# Reading a minibinder interface on ribosomal protein bL25

The target is bL25, a protein of the large ribosomal subunit, from Thermodesulfobacteriota; the sequence here may be a single domain of it.

Target sequence: MKTIELTATIRPKTGKEIARKLRAQGLVPGVIYGPETEPVPLAVKLNELKKYLYRYRDEQLIFNLTLENNGSTLKKIALVKDLQYHPVTDEILHVDFYEISMEREVEVEVPIELVGKAKGVETGGHLQQLLQTMTVACLPGLIPDKIEVDVSELDQGDVIHVKDLTPPEGVRYLDNPDEPVVTVLAPEEEKEEAEVEETAETETETSE

Starting minibinder, 72 residues: YEKKIKKKTKEIKRFVKYMKRELKRLAKAIKKLGLTEKQSIRHIRSNVRDFRKKLEKKIRKLNRLIYLYLNQ

In silico complex, binder last:
């Protein structure tokens, strides 16, 4: 988990034309909102936002936003809730911040990362991850960057469920305890080309 | 540029083939584990979302190459 300081400017004016002008100036239009907070339009520097998102892409990011409004400032703590990207240039078009409190639990999805070599894979099986993220409840300061699941002891046919995992201290898993996380499948039957190589196209012409 | 576009296109085709294989394996795992319909839908949606996100990123890269080629 990384905490990032970022300055944002509160926008009194919104709209497509205004947003386009902001982007031409190297800014990303956005909004901050929360469960008890009315949406507040803002703008942040594209290069700063992109830098932190790329540098810390494998970590949970908490933003300490300094919101500037005509010489006054207001501080808010937020997560990035959503990003919009340009389909051709891959530039960030819009950012949604979700306001949080360090004193209140949040519910977030945390990536599940498998670690180790499964015994069943060494014998020809296929490791199949069924759950890509774990939904957790915890204070923002305790959000894990990832949940590591050791698969070293899995043989073919074995399953790890949510209940088999021990949450980090202060963290609760909200997914169903009986939900499977990962299994090892037996080797697949080799049927890949048997149905396709049949009747080469050139032979269909000659057979008639 | 044409070489880069062709290379990225083949990469995307290979990734789609990989996606299809992984989704078939997921379906086999769901069936073997006897998951409920609700659990099955959840796992499929989660995995499809993950694959879609990765595919969209590859497509954006391809779109950028095409744009640069057409505007060189």
């Amino acid at each position: 988990m990384k905490t990032i300081e970022l300055t944002a400017t509160i926008r009194p004016k919104t709209g497509k034309e205004i947003a386009r002008k902001l982007r031409a100036q190297g800014l990303v239009p956005g909004v901050i909102y929360g469960p008890e907070t009315e949406p507040v339009p803002l703008a942040v520097k594209l290069n700063e936002l992109k830098k932190y998102l790329y540098r810390y892409r494998d970590e949970q990011l908490i933003f300490n936003l300094t919101l500037e409004n005509n010489g006054s400032t207001l501080k808010k703590i937020a997560l990035v809730k959503d990003l919009q990207y340009h389909p051709v240039t891959d530039e960030i078009l819009h950012v949604d911040f979700y306001e949080i409190s360090m004193e209140r639990e949040v519910e977030v999805e945390v990536p599940i990362e498998l670690v180790g070599k499964a015994k069943g894979v060494e014998t020809g099986g296929h490791l199949q991850q069924l759950l890509q993220t774990m939904t957790v409840a915890c204070l923002p300061g305790l959000i894990p960057d990832k949940i590591e699941v050791d698969v070293s002891e899995l043989d073919q046919g074995d399953v790890i469920h949510v209940k088999d995992l021990t949450p980090p201290e202060g963290v609760r898993y909200l997914d169903n305890p009986d939900e499977p996380v990962v299994t090892v499948l037996a080797p697949e039957e080799e049927k890949e080309e048997a149905e396709v190589e049949e009747t080469a196209e050139t032979e269909t012409e000659t057979s008639e | 540029y044409e070489k880069k576009i062709k290379k990225k296109t083949k990469e995307i085709k290979r990734f789609v083939k990989y996606m299809k294989r992984e989704l078939k394996r997921l379906a086999k795992a769901i069936k073997k584990l006897g998951l409920t319909e609700k659990q099955s839908i959840r796992h499929i949606r989660s995995n499809v979302r993950d694959f879609r996100k990765k595919l969209e990123k590859k497509i954006r890269k391809l779109n950028r190459l095409i744009y640069l080629y057409l505007n060189q």

The site on the target is mostly strands and loops. Leu130, Pro180 and Leu185 offer hydrophobic surface, accompanied by polar His126 and Gln132 and acidic Asp175 and Glu179. Another patch runs from Tyr85 to Asp90. The binder meets this site with two helices joined by a loop.

All structures and binding effects here are computed estimates that experiments would have to confirm. Each mutant is built on the current lead, the best design so far, and compared with it.

## Helix 1 and the connecting loop

Could R25A+L35Y strengthen binding to the target?

Prediction: No, it likely weakens it. In the starting binder, Arg25 hydrogen-bonds to target His126 and rests against Leu185, while the binder's loop residue Leu35 touches target Pro180. Alanine lacks arginine's reach, and tyrosine may crowd the loop. The mutant cannot be placed reliably on the target, so both explanations are tentative.

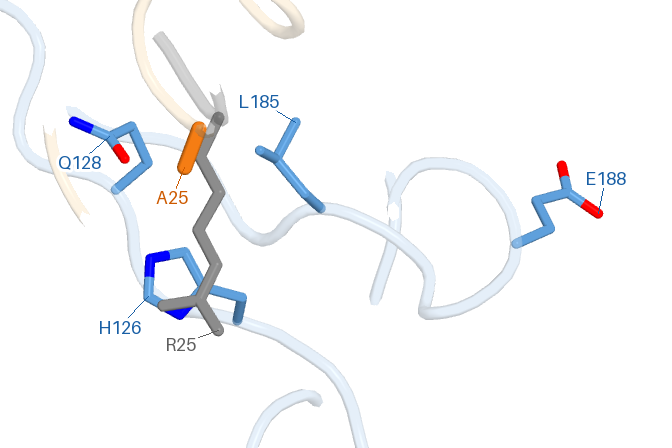
R25A beside target His126 and Leu185, with the old side chain gray, the new one orange and target residues blue. These views use one predicted model apiece and draw its polar contacts as dashes; the discussion ignores those that don't recur across predictions.

Does A29F+Q39Y make a worse binder than the current lead?

Prediction: Yes, it binds far worse. Binder Ala29 sits against target Leu185, and binder Gln39, on helix 2, only grazes target Glu179. Two aromatic rings may be more than these spaces can hold, although no dependable model of the complex emerges to show a clash.

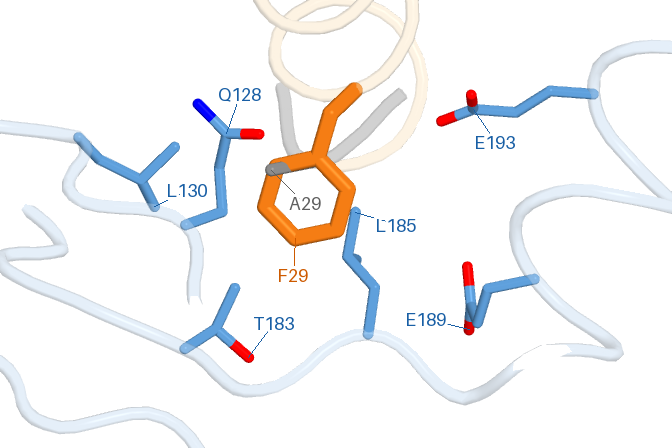
A29F with target Leu130, Thr183 and Leu185.

## Along helix 2

Is E22H+R60K expected to increase affinity?

Prediction: No, a large decrease is expected. Binder Glu22 hardly reaches target Gln128, whereas binder Arg60 lies against target Tyr85 and Pro87 and forms a salt bridge with Asp90. Lysine keeps the charge but lacks the flat guanidinium group, which may matter here. The mutant's placement is uncertain, and either mutation could be responsible.

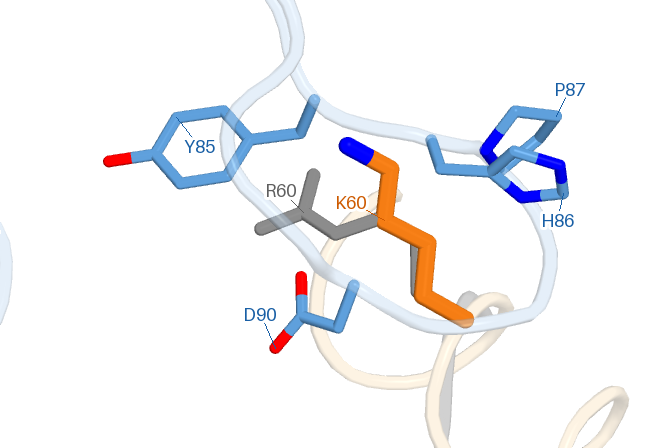
R60K laid onto the earlier design's pose, near target Tyr85, Pro87 and Asp90.

Consider I41E+D50F. Does it raise, lower or preserve binding?

Prediction: It raises binding greatly, and this mutant becomes the current lead. Binder position 41 makes no lasting target contact before or after. Binder Asp50 only brushes target Gln132, but Phe50 packs against it, plausibly because a ring offers broad surface without the cost of burying a charge. Elsewhere, binder Lys61 gains a salt bridge to target Asp90, while binder His43 and Asn47 lose some packing. Phe50 is the visible change, but the gain belongs to the pair.

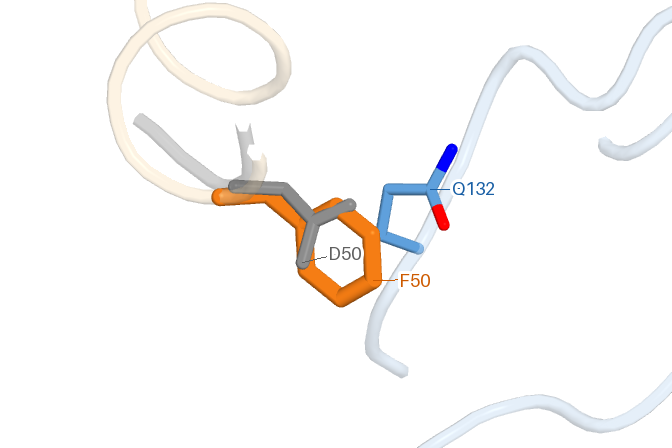
D50F beside target Gln132.

## Around target Leu130 and Asp90

Does binding rise after R25Q+L26Q?

Prediction: No, it falls. Binder Gln25 touches target Gln128, giving up arginine's contacts with His126 and Leu185. Binder Gln26 still meets target Leu130 and adds a hydrogen bond to the Gln129 backbone. That bond may not repay the lost contacts or the cost of setting a polar amide against a leucine.

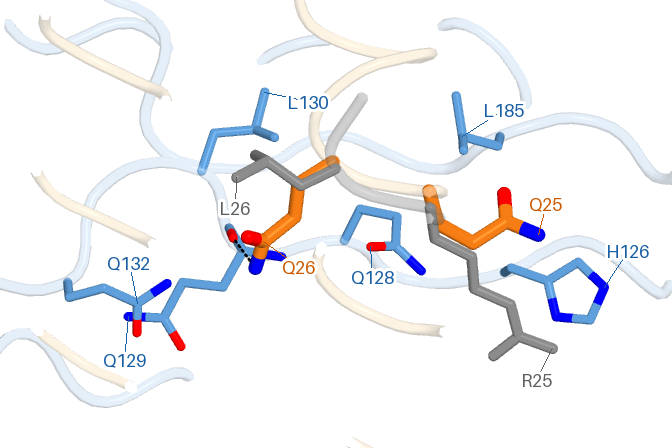
R25Q+L26Q with target His126, Gln128, Gln129 and Leu130.

Could L26V+R60G boost binding?

Prediction: No, it likely reduces binding sharply. Binder Val26 keeps contact with target Leu130, but glycine at binder position 60 loses the salt bridge to target Asp90 and the packing against Tyr85 and Pro87. The binder also shifts on the target. Glycine's flexibility may additionally loosen helix 2.

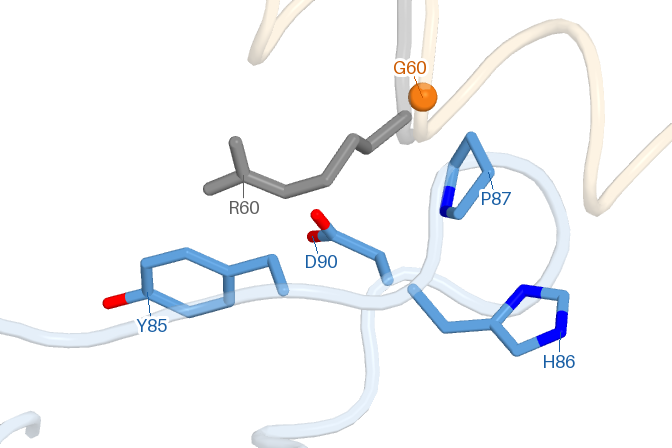
R60G with target Tyr85, Pro87 and Asp90.

Is the binder worse than the current lead after K24E+L35V?

Prediction: Yes, it binds worse. Binder Lys24 lightly touches target Glu193 and Glu197; Glu24 holds no stable contact and may be repelled by those acids. Binder Val35 still reaches target Pro180, and binder Arg42 even gains contacts, so the contacts alone do not explain the decline.

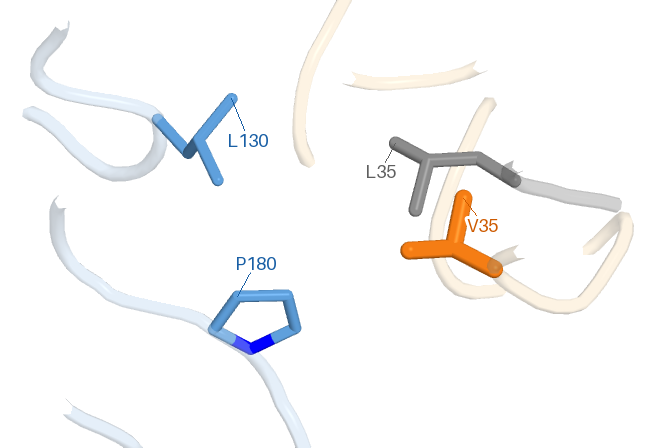
L35V with target Leu130 and Pro180.

Should we expect K24E+R60V to increase affinity?

Prediction: No, expect a large decrease. Binder Val60 touches target Asp90 but cannot pair with its charge. Binder Lys61 also loses its salt bridge there, and binder Arg64 its hydrogen bond to the target Thr89 backbone. Since the previous mutant shares K24E, the steeper fall suggests that R60V costs more than L35V.

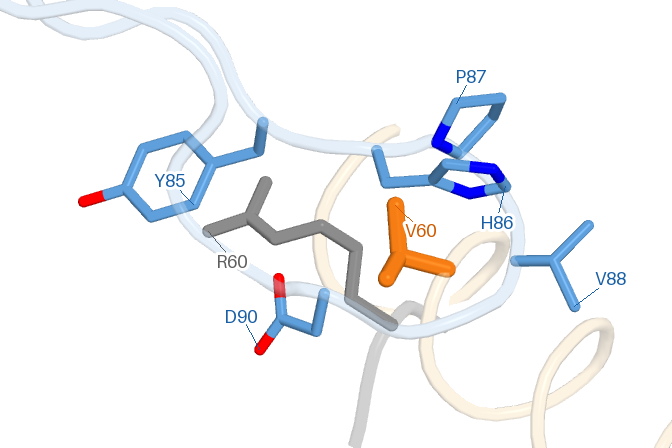
R60V with target Tyr85, Pro87, Val88 and Asp90.

Take L26Y+N47H. Is binding raised, lowered or preserved?

Prediction: It is lowered greatly. Binder Leu26 rests on target Leu130, while binder Asn47 hydrogen-bonds to that residue's backbone and to target Gln132. Bulkier rings could spoil both the fit and the bonding geometry, but the mutant yields no trustworthy bound arrangement to check.

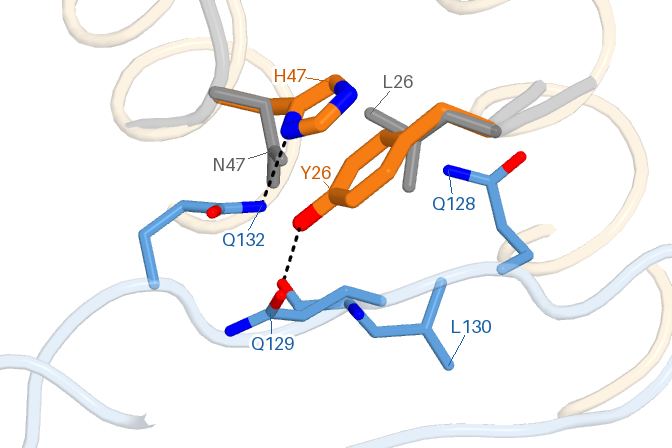
L26Y+N47H with target Leu130 and Gln132.

Does binding go up with H43V+F51Y?

Prediction: Yes, it rises, and both mutations join the current lead. Binder His43 hydrogen-bonds to target Glu179 and the Leu130 backbone, and touches Leu130 and Pro180. Valine keeps only the Leu130 packing. Meanwhile, binder Gln39 and Arg42 gain hydrogen bonds to the target backbone at Asp178 and Thr133, respectively. Perhaps a small hydrophobic side chain lets its neighbours settle closer. Binder position 51 has no persistent target contact either way, though an indirect contribution remains possible.

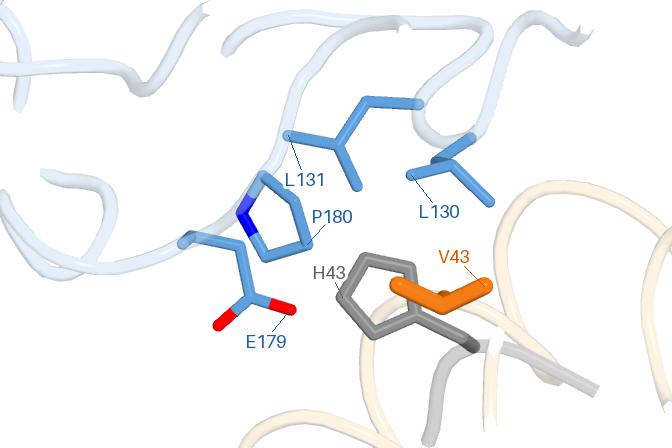
H43V with target Leu130, Glu179 and Pro180.

## The acidic rim and its neighbours

Could K17A+K24R tighten binding?

Prediction: No, binding likely stays level, and the current lead is kept. Neither binder lysine steadily engages the target in that design. Afterwards, binder Ala17 still does not, and Arg24 merely skims target Glu193, so the interface changes little.

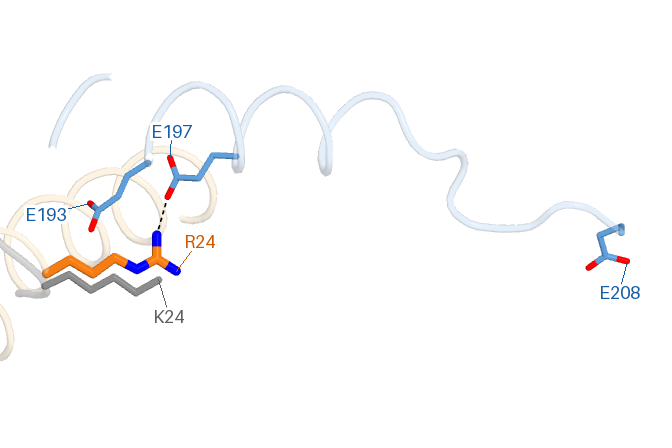
K24R with target Glu193 and Glu197.

Does R42K+R60Q leave the binder worse than the current lead?

Prediction: Yes, it binds worse. Binder Lys42 preserves the salt bridge to target Asp175 but drops the hydrogen bond to the Thr133 backbone. Binder Gln60 has no lasting hold on the target, and binder Leu26 and Arg64 lose contacts too. Arginine's combination of reach, charge and hydrogen-bond donors may matter at both mutated positions.

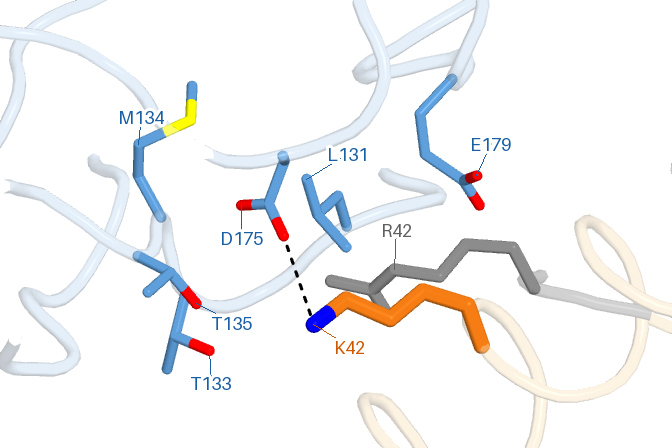
R42K with target Leu131, Thr133, Asp175 and Glu179.

Is K28H+N63I expected to improve affinity?

Prediction: No, a decrease is expected. Binder position 28 trades a faint contact with target Glu189 for packing against Leu185. Binder Ile63 lies against target Pro87 and Val88 but cannot make asparagine's hydrogen bond to the Pro87 backbone, and binder Arg64 loses its bond to target Thr89. The added packing seemingly fails to replace those polar links.

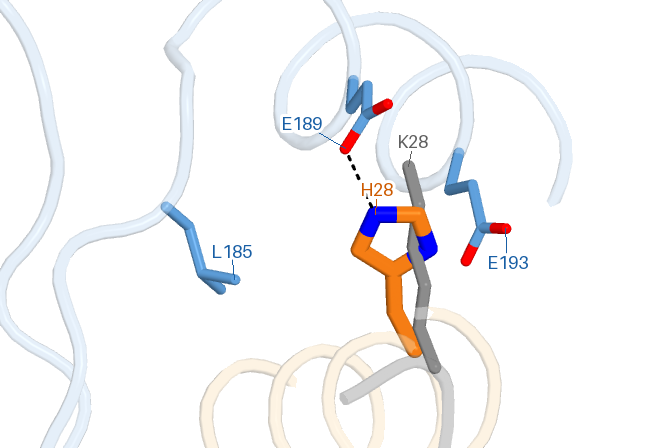
K28H with target Leu185 and Glu189.

Consider E22K+R25N. Does it raise, lower or preserve binding?

Prediction: It roughly preserves binding, so the current lead stands. Binder Asn25 touches target Leu185, giving up arginine's bonds to His126 and Glu190. The binder shifts, and the backbone of its Lys22 hydrogen-bonds to target Gln128. The new contacts may offset the losses.

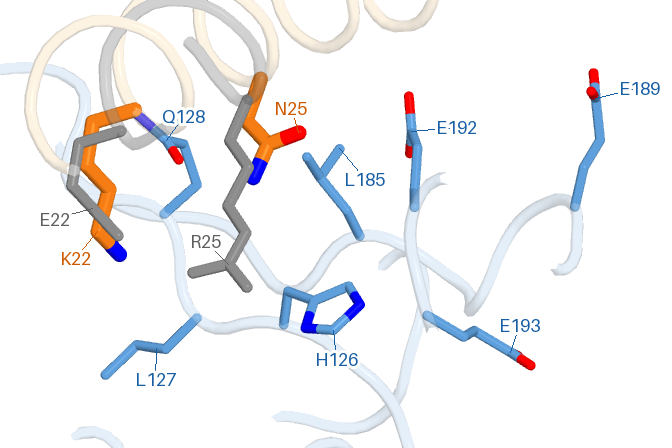
E22K+R25N with target His126, Gln128 and Leu185.

Does binding rise after E22R+V43W?

Prediction: No, it falls steeply. Binder Arg22 hydrogen-bonds to the target Leu127 backbone. Binder Trp43 keeps target Leu130, reaches Pro180 and bonds to Glu179. However, the binder moves: its Gln39 lets go of target Asp178 and Glu179, and its Leu33 swaps target Val159 for Pro180. The large indole may win its contacts by displacing its neighbours.

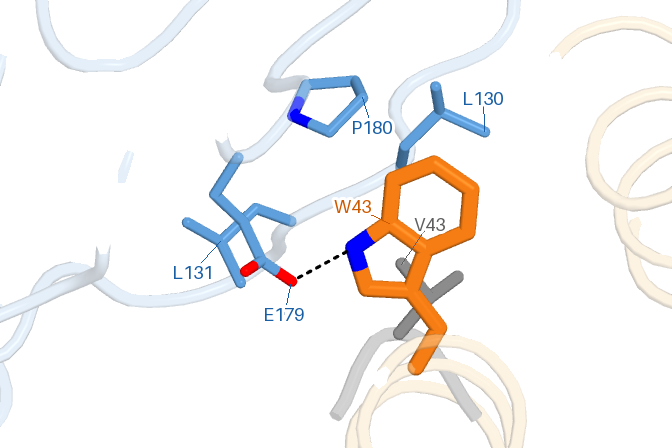
V43W with target Leu130, Glu179 and Pro180.

## The whole interface

The best design carries I41E+D50F and H43V+F51Y. It is predicted to bind far better than the start, with a confidently modelled interface.

Final sequence: YEKKIKKKTKEIKRFVKYMKRELKRLAKAIKKLGLTEKQSERVIRSNVRFYRKKLEKKIRKLNRLIYLYLNQ

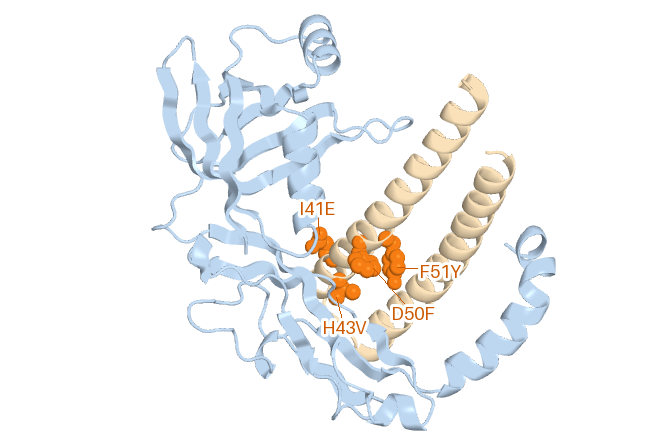
The final complex, with the target pale blue, the binder pale orange and side chains that differ from the start as orange spheres.

So what does this target want? Because the mutations come in pairs, preferences at single positions are inferences. On the hydrophobic surface around target Leu130, Pro180 and Leu185, the predictions favor aliphatic binder residues: Leu26, Ala29, Leu35 and a compact Val43. At target Gln132, they favor the binder's aromatic Phe50 alongside its hydrogen-bonding Asn47.

They also favor positive charge facing the target's acids. Binder Arg42 pairs with target Asp175, binder Arg49 with target Glu109, and binder Arg60 and Lys61 with target Asp90. Arg60 has the strongest support, since every mutant replacing it fares worse, even with lysine. Binder Gln39, Asn63 and Arg64 add hydrogen bonds to the target backbone, while binder Arg25 appears replaceable in at least one setting.

The predictions argue against bulky rings at binder positions 26, 29, 35 and 43, an acid at position 24, and trading hydrogen bonds to the target backbone for packing around position 63.